User: The target is a Tat pathway signal sequence protein from sordariomyceta.

Target sequence: MTYSPAQHLLEYEERVFQLGFYPDNTLYQGQPSPELDERWLELYRMGISRVPKETAKNFANKTVLFPHDEEKNYVIELDVFHQLHCLNMIRQALHPDYYTPHMPGADGEDELLGFHHIDHCVDTIRQSLMCSVDVSVLTWEWNEKRQQNLEKGAIVHTCRNFDKVRDWAREHAIDQWFDLWHHEVNDPLDESTWVDGYNGQ

Starting nanobody, numbered sequentially like the target: QVQLQESGGGLVQAGGSLRLSCAASGSTLSPENMGWYRQAPGKEREFVAAISWSGNTNYADSVKGRFTISRDNAKNTVYLQMNSLKPEDTAVYYCAVPVDPLYLKPYWGQGTQVTVSS

The two are predicted to dock like this:
């Protein structure tokens, strides 16, 4: 199992998914609005964490020191937050008349909502779904009013407890500017302490 | 599209003060973090000050005690109060505003010139 500083927080619980069609819409659905945007941001805004050397030495892959951090903490991101960010970008891309922030890249395409980033986001979610392999059993039910068998999507799932992981992320969040252009060169960890998991398999 | 309007630069004598402001507009999202960088001729762009989504501030060592960063969330505006200015503070000052909390590359302003004469 790949080491994570949050692995001991994983608890499993049963949840019935909401169907997501009227009248069972969730607070994460709807036309674009500042309120909807805030609900999505609350899922992942804390997603970049800092951890001490004694934690970081156990990772399969080396990461960087948090710039200008006198405590010499290391920067990580638990992948569920990256995946939620990706899903939020896909959601925004469905509404190009509303979401028109433009950060043109080298090719003139928007860095957040342009095709290349959205294409990456879609593939990241595909990989996550194939990695987790949700085997929850969807069933069918005869609907007397429609006179047809309808798939019952609001069924029970065995889920990890997201709130516990998000609480961990809040406690470890980088609550300071991440200076992307500063490289800390006096790294207490060297390459000999890292497992070569990416290149080794 | 996101637009950054910087103001407050100019020529000032050593020991003087300036206040920079940067207003972000054209986005439906409030900037989570806002910051200032500067670039003197022939030097690399360097960090000056930033303020986080929760109001925590960071300063480069060269400006601590002289510069104060603050923000007005209702106006999506960040301010840099620069006191006790020195000739080495002469630079183009750039506003930096990321628009998503996990896409950390910022949107840059066009810059405002600060010149401190001795």
């Amino acid at each position: 199992m790949t080491y994570s500083p949050a692995q001991h927080l994983l608890e499993y619980e049963e949840r019935v998914f909401q169907l997501g069609f009227y009248p069972d819409n969730t607070l994460y659905q709807g036309q674009p609005s500042p309120e909807l945007d805030e609900r999505w941001l609350e899922l992942y805004r804390m997603g970049i964490s800092r951890v001490p050397k004694e934690t970081a030495k156990n990772f399969a892959n080396k990461t960087v020191l948090f710039p200008h951090d006198e405590e010499k903490n290391y920067v990580i991101e638990l992948d569920v937050f990256h995946q939620l960010h990706c899903l939020n970008m896909i959601r925004q891309a469905l509404h190009p008349d509303y979401y028109t922030p433009h950060m043109p890249g080298a090719d003139g395409e928007d860095e957040l909502l342009g095709f290349h980033h959205i294409d990456h986001c879609v593939d990241t979610i595909r990989q996550s779904l194939m990695c987790s392999v949700d085997v929850s059993v969807l069933t069918w039910e005869w609907n007397e009013k429609r006179q047809q068998n309808l798939e019952k999507g609001a069924i029970v799932h065995t889920c990890r407890n997201f709130d516990k992981v998000r609480d961990w992320a809040r406690e470890h969040a980088i609550d300071q500017w991440f200076d992307l252009w500063h490289h800390e060169v006096n790294d207490p960890l060297d390459e000999s302490t890292w497992v070569d998991g990416y290149n080794g398999q | 599209q996101v637009q950054l309007q910087e103001s407050g630069g100019g020529l000032v004598q050593a020991g003087g003060s300036l206040r920079l402001s940067c207003a972000a507009s054209g986005s439906t999202l409030s900037p989570e973090n806002m910051g200032w960088y500067r670039q003197a001729p022939g030097k690399e762009r360097e960090f000056v000050a930033a303020i986080s989504w929760s109001g925590n501030t960071n300063y480069a060592d060269s400006v601590k005690g002289r510069f104060t960063i603050s923000r007005d969330n209702a106006k999506n505006t960040v301010y840099l109060q620069m006191n006790s200015l020195k000739p080495e503070d002469t630079a183009v000052y750039y506003c930096a505003v990321p628009v998503d909390p996990l896409y950390l590359k910022p949107y840059w302003g066009q810059g405002t010139q600060v010149t401190v004469s001795s």

All structures and binding outcomes here are computational estimates, not measurements. What does A96G/L102A/Y107E do to the binder?

Reply: Predicted binding is greatly reduced. Originally, binder A96 touches target W177, Y107 touches target M103, and L102 nestles among target Y44, G47, I48, F81 and H85. The variant cannot be placed reliably, so lost CDR3 packing is only a plausible explanation.

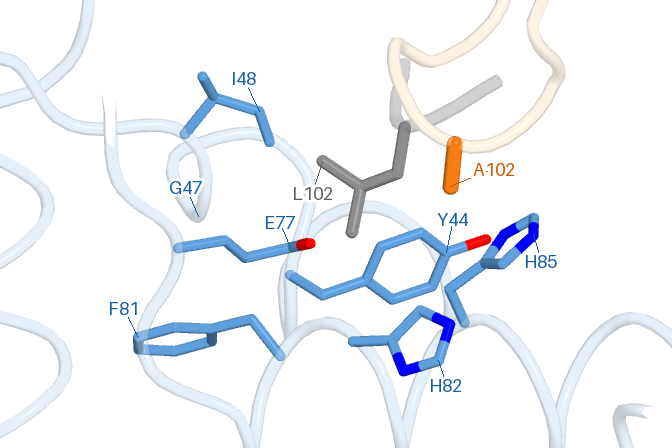
L102A near target Y44, I48, F81 and H85, with the old side chain gray, the new one orange and target residues blue. Dashes in these pictures mark polar contacts in a single prediction; the discussion ignores those that don't recur across predictions.

User: What about N56W/L102T?

Reply: The predicted effect is negative. In CDR2, W56 trades hydrogen bonds with target D175 for contact with target Q176. Binder T102 hydrogen-bonds to target E77 but leaves target G47, I48 and F81. Either loss could matter.

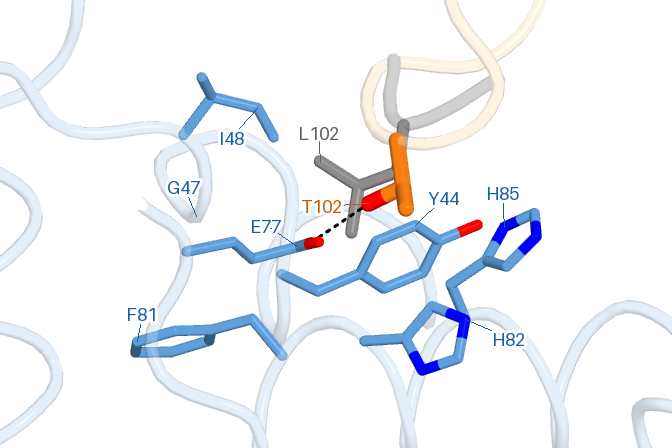
L102T beside target Y44, I48, E77, F81 and H85.

User: How does E32W/Y107V fare?

Reply: Predicted binding is essentially unchanged. In CDR1, W32 replaces a salt bridge to target R45 with packing against target L41 and R45, perhaps an even trade. Binder V107 still reaches target M103.

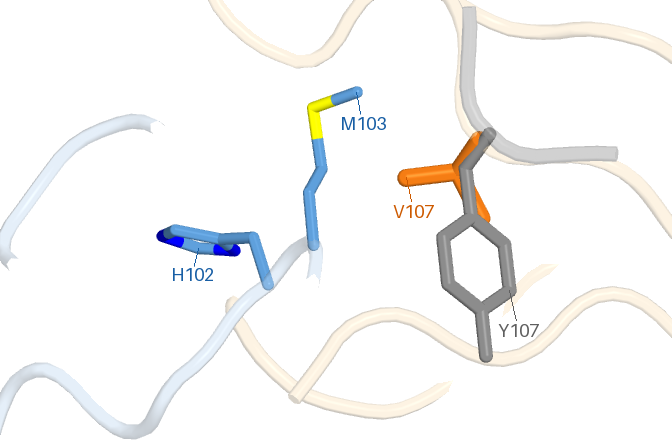
Y107V beside target H102 and M103.

User: And N58Y/P101V?

Reply: This is expected to reduce affinity sharply. Binder N58 normally hydrogen-bonds to the backbone of target W177, while binder P101 rests against target L41, Y44 and R45. No dependable arrangement emerges for the variant, leaving the cause unresolved.

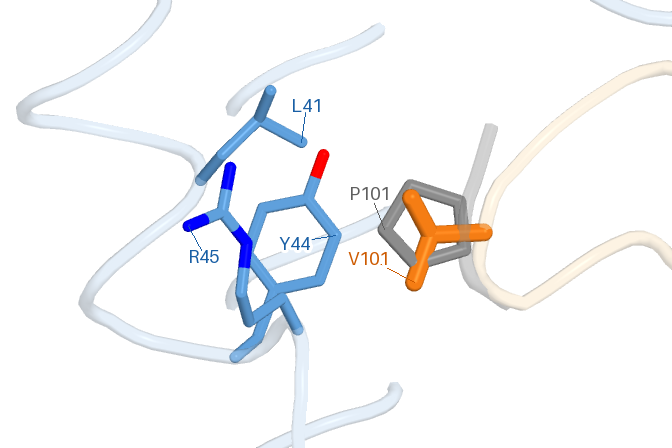
P101V beside target L41, Y44 and R45.

User: What happens with N33I/V99P/Y103N?

Reply: The predicted effect is strongly negative. Beforehand, binder N33 contacts target W177, V99 grazes target M103 and L112, and Y103 packs against both while hydrogen-bonding to target E111. The new contacts are uncertain; proline might distort CDR3, or asparagine might be too small.

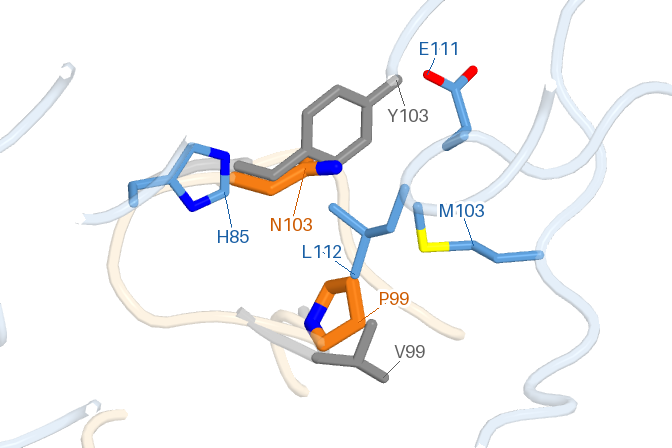
Y103N and V99P near target M103, E111 and L112.

User: What does T28P/N33Y/W53R do?

Reply: Predicted binding is improved, and this variant replaces the starting design as the running best. Binder P28 keeps contact with target Y98, while Y33 spans target Q176 as well as W177. Where W53 only brushed target D175, R53 forms a salt bridge with target E38, despite the positive target R45 nearby. Broader packing and charge pairing may both contribute.

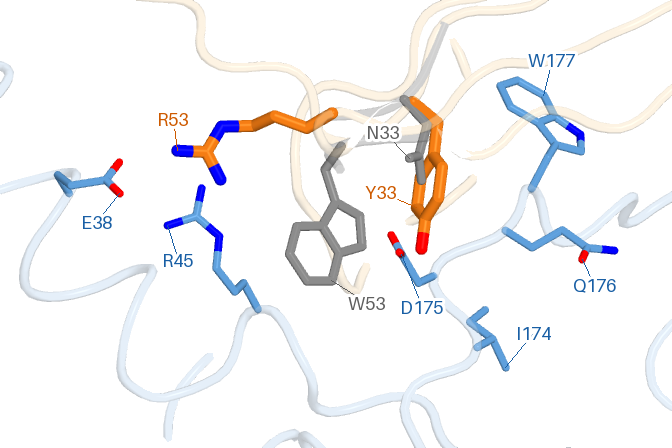
N33Y and W53R near target E38, R45, Q176 and W177.

User: How about G35S/D100S?

Reply: Predicted binding is greatly reduced. Binder S35 makes fuller contact with target W177, but S100 loses aspartate's hydrogen bonds to target Y44 and H85. Serine may be too short there, although its added bulk at position 35 could also hurt.

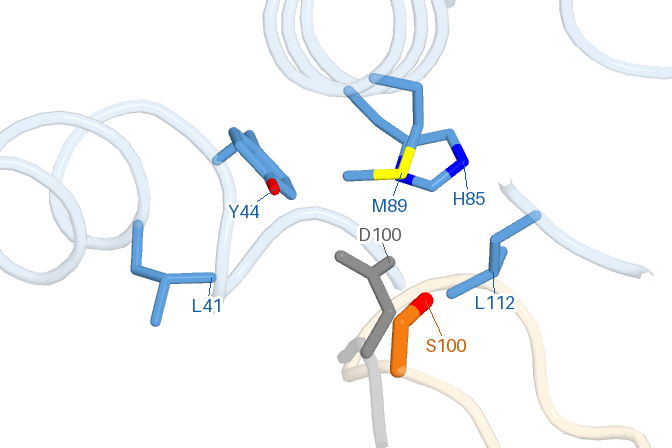
D100S beside target Y44 and H85.

User: And M34R/Y103F?

Reply: This is expected to enhance affinity, and both substitutions carry forward. Binder F103 gives up the hydrogen bond to target E111 but packs against target M103 and H117 alongside E111 and L112, suggesting that the hydroxyl is dispensable. Binder residue 34 only skims target W177 either way.

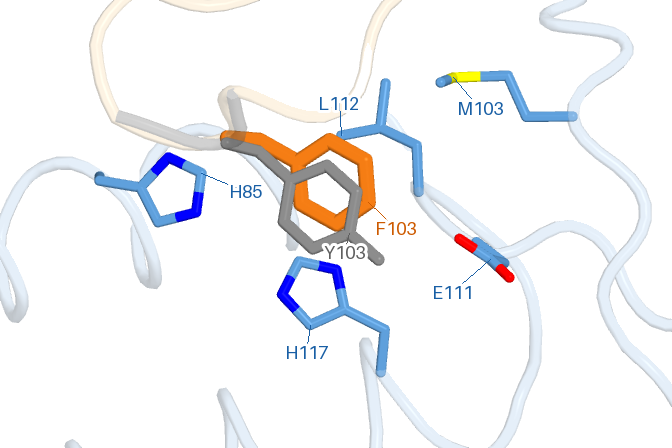
Y103F among target M103, E111, L112 and H117.

User: What comes of P28T/R53W/N56S?

Reply: The predicted effect is negative. Binder T28 loses proline's packing against target Y99 and P101, and W53 forfeits the salt bridge to target E38. Binder S56 retains the hydrogen bond to the backbone of target D175, but binder S52 loses its hold on that residue. The cost may be shared.

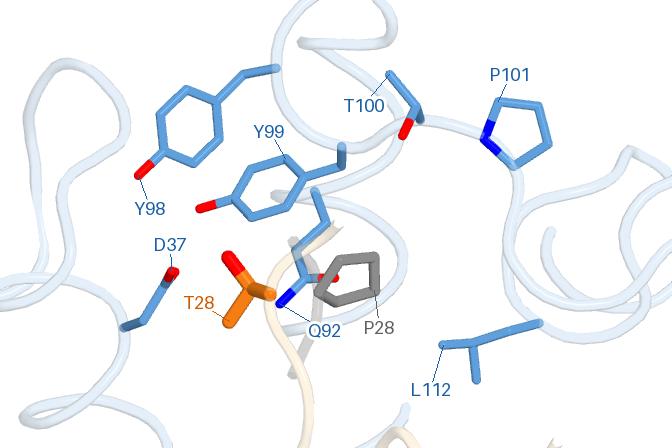
P28T near target Y98, Y99 and P101.

User: How does S27G/D100E/Y107F compare?

Reply: Expected affinity stays about level with the running best. Binder E100 preserves the hydrogen bonds to target Y44 and H85 and also reaches target M89 and L112, while F107 stays against target H102 and M103. Binder G27 loses serine's contacts, including a backbone hydrogen bond with target T100, possibly offsetting any gain.

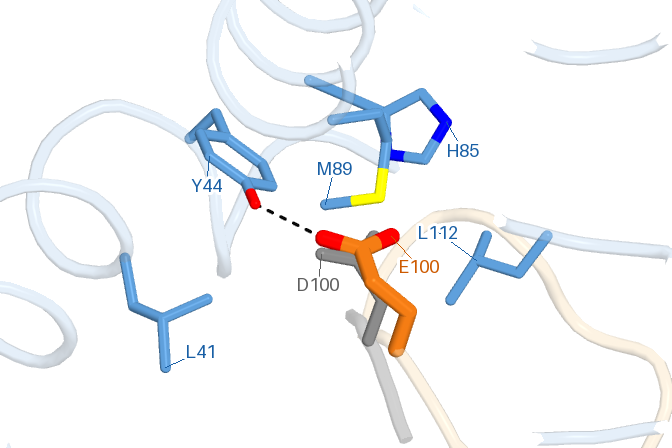
D100E among target Y44, H85, M89 and L112.

User: What about S52D/L104V?

Reply: Predicted binding is reduced. Binder positions 52, 54 and 56 all lose hydrogen bonds to target D175, plausibly because the new aspartate repels it. The shorter binder V104 keeps target L180 but no longer reaches target I48 or F178.

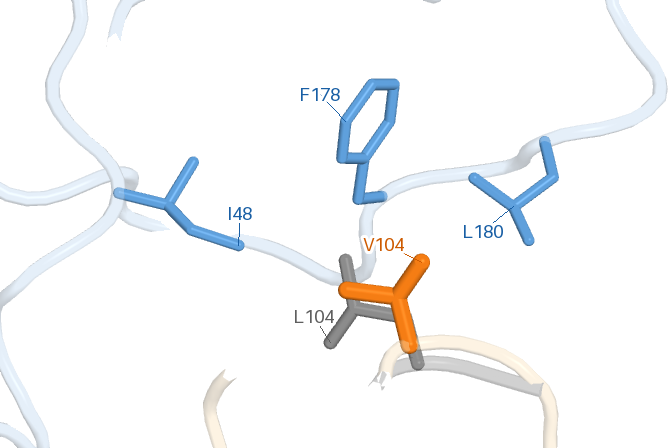
L104V beside target I48, F178 and L180.

User: And P98R/K105L?

Reply: The predicted effect is positive, making this the running best. Binder R98 lies against target W177, as proline did. Binder L105 surrenders a salt bridge to target E111 and makes only glancing contact. Elsewhere, binder N56 gains a hydrogen bond to target D175 and CDR1 contacts shift, but the contacts do not clearly explain the improvement.

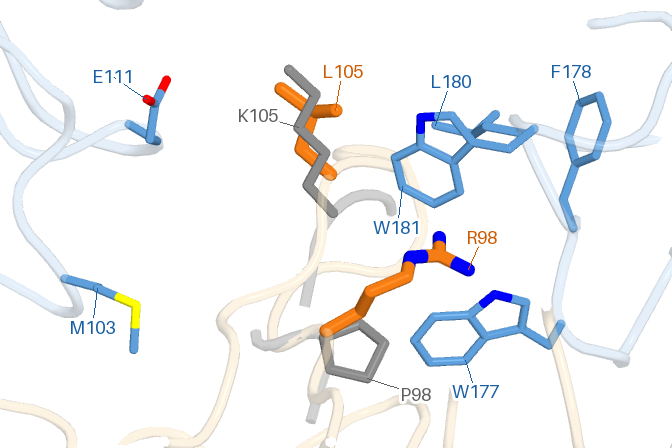
K105L and P98R near target E111, W177, L180 and W181.

User: What does L29V/Y59D do?

Reply: Predicted binding is about the same. Binder V29 loses target D37 but keeps target Y99, while D59 drops a faint contact with target H68. Both positions appear peripheral.

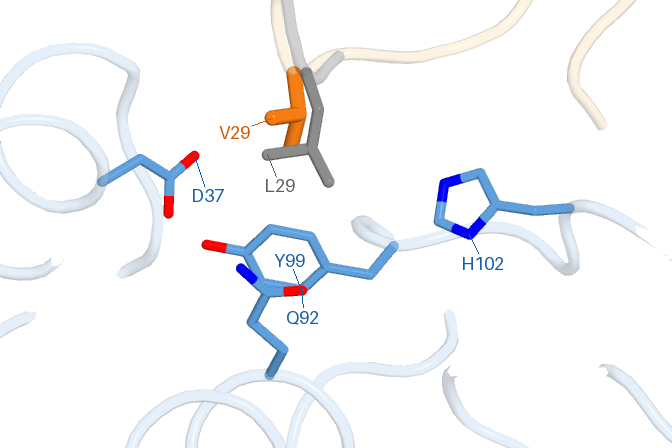
L29V near target D37 and Y99.

User: How about R34M/V97M?

Reply: The predicted effect is roughly neutral. Both binder positions only graze target W177 before and after. This hints that the earlier M34R/Y103F gain does not depend on arginine, though neither substitution is tested alone.

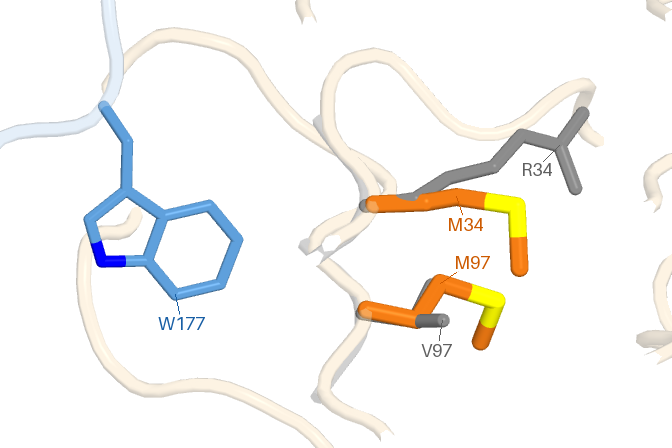
R34M and V97M near target W177.

User: What happens with N58D/P101V/L102P?

Reply: This is expected to reduce affinity severely. Binder D58 keeps the hydrogen bond to the backbone of target W177. However, V101 loses target L41 and Y44 while picking up I48, and P102 loses target G47, I48 and F81. Moving the proline may reshape CDR3 and spoil its hydrophobic fit.

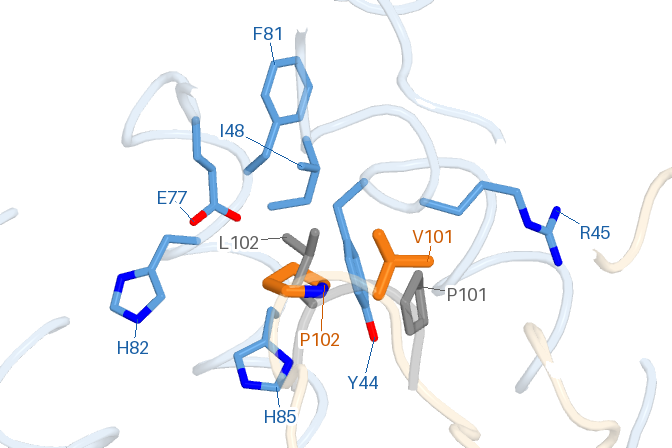
L102P and P101V near target Y44, R45, I48 and F81.

User: And G26T/L29R/L105Y?

Reply: Predicted binding is essentially unchanged, so the running best stands. Binder T26 has no stable target contact, R29 exchanges packing against target D37 for a hydrogen bond to target Q92, and Y105 settles against target D110 and L180. These new contacts bring no evident net benefit.

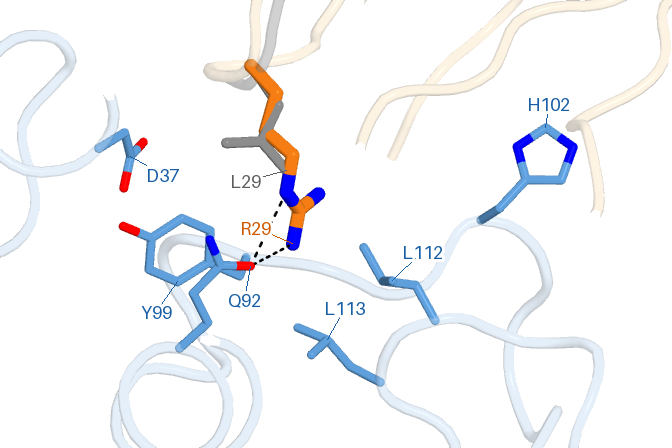
L29R near target D37, Q92 and Y99.

User: Which design comes out best overall?

Reply: The one carrying T28P/N33Y/M34R/W53R/P98R/Y103F/K105L, whose predicted binding is greatly improved over the start, with a confidently modelled interface.

Final sequence: QVQLQESGGGLVQAGGSLRLSCAASGSPLSPEYRGWYRQAPGKEREFVAAISRSGNTNYADSVKGRFTISRDNAKNTVYLQMNSLKPEDTAVYYCAVRVDPLFLLPYWGQGTQVTVSS

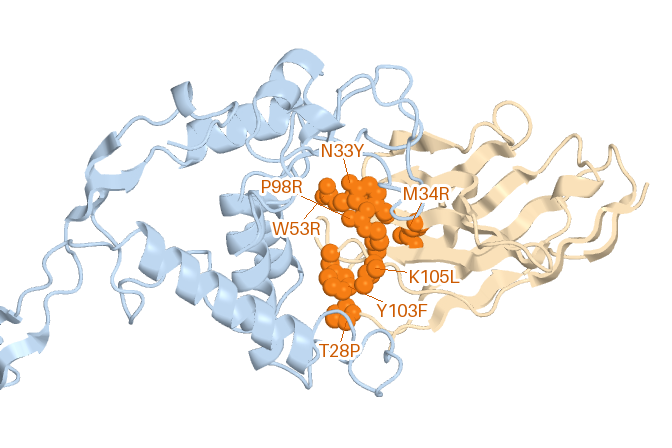
The whole final complex, with the target pale blue, the binder pale orange and side chains that differ from the start as orange spheres.

User: What does this target want from a binder?

Reply: The predictions favor a CDR3 with an acidic residue at 100 for target Y44 and H85, followed by proline and leucine against the surface formed by target L41, Y44, I48 and F81. They also favor phenylalanine at binder 103 near target L112 and H117, and leucine at 104 for target F178 and L180.

Around target W177, the preferred design places the aromatic binder residues Y33, Y37 and F47. Small, neutral hydrogen-bond donors at binder 52, 54 and 56 hold target D175, and arginine at 53 pairs with target E38.

Binder positions 29 and 59 appear tolerant. The predictions argue against shortening binder residues 100 or 102 to 104, replacing the proline at 101, or putting negative charge beside target D175. Because the substitutions come in groups, each of these preferences remains an inference.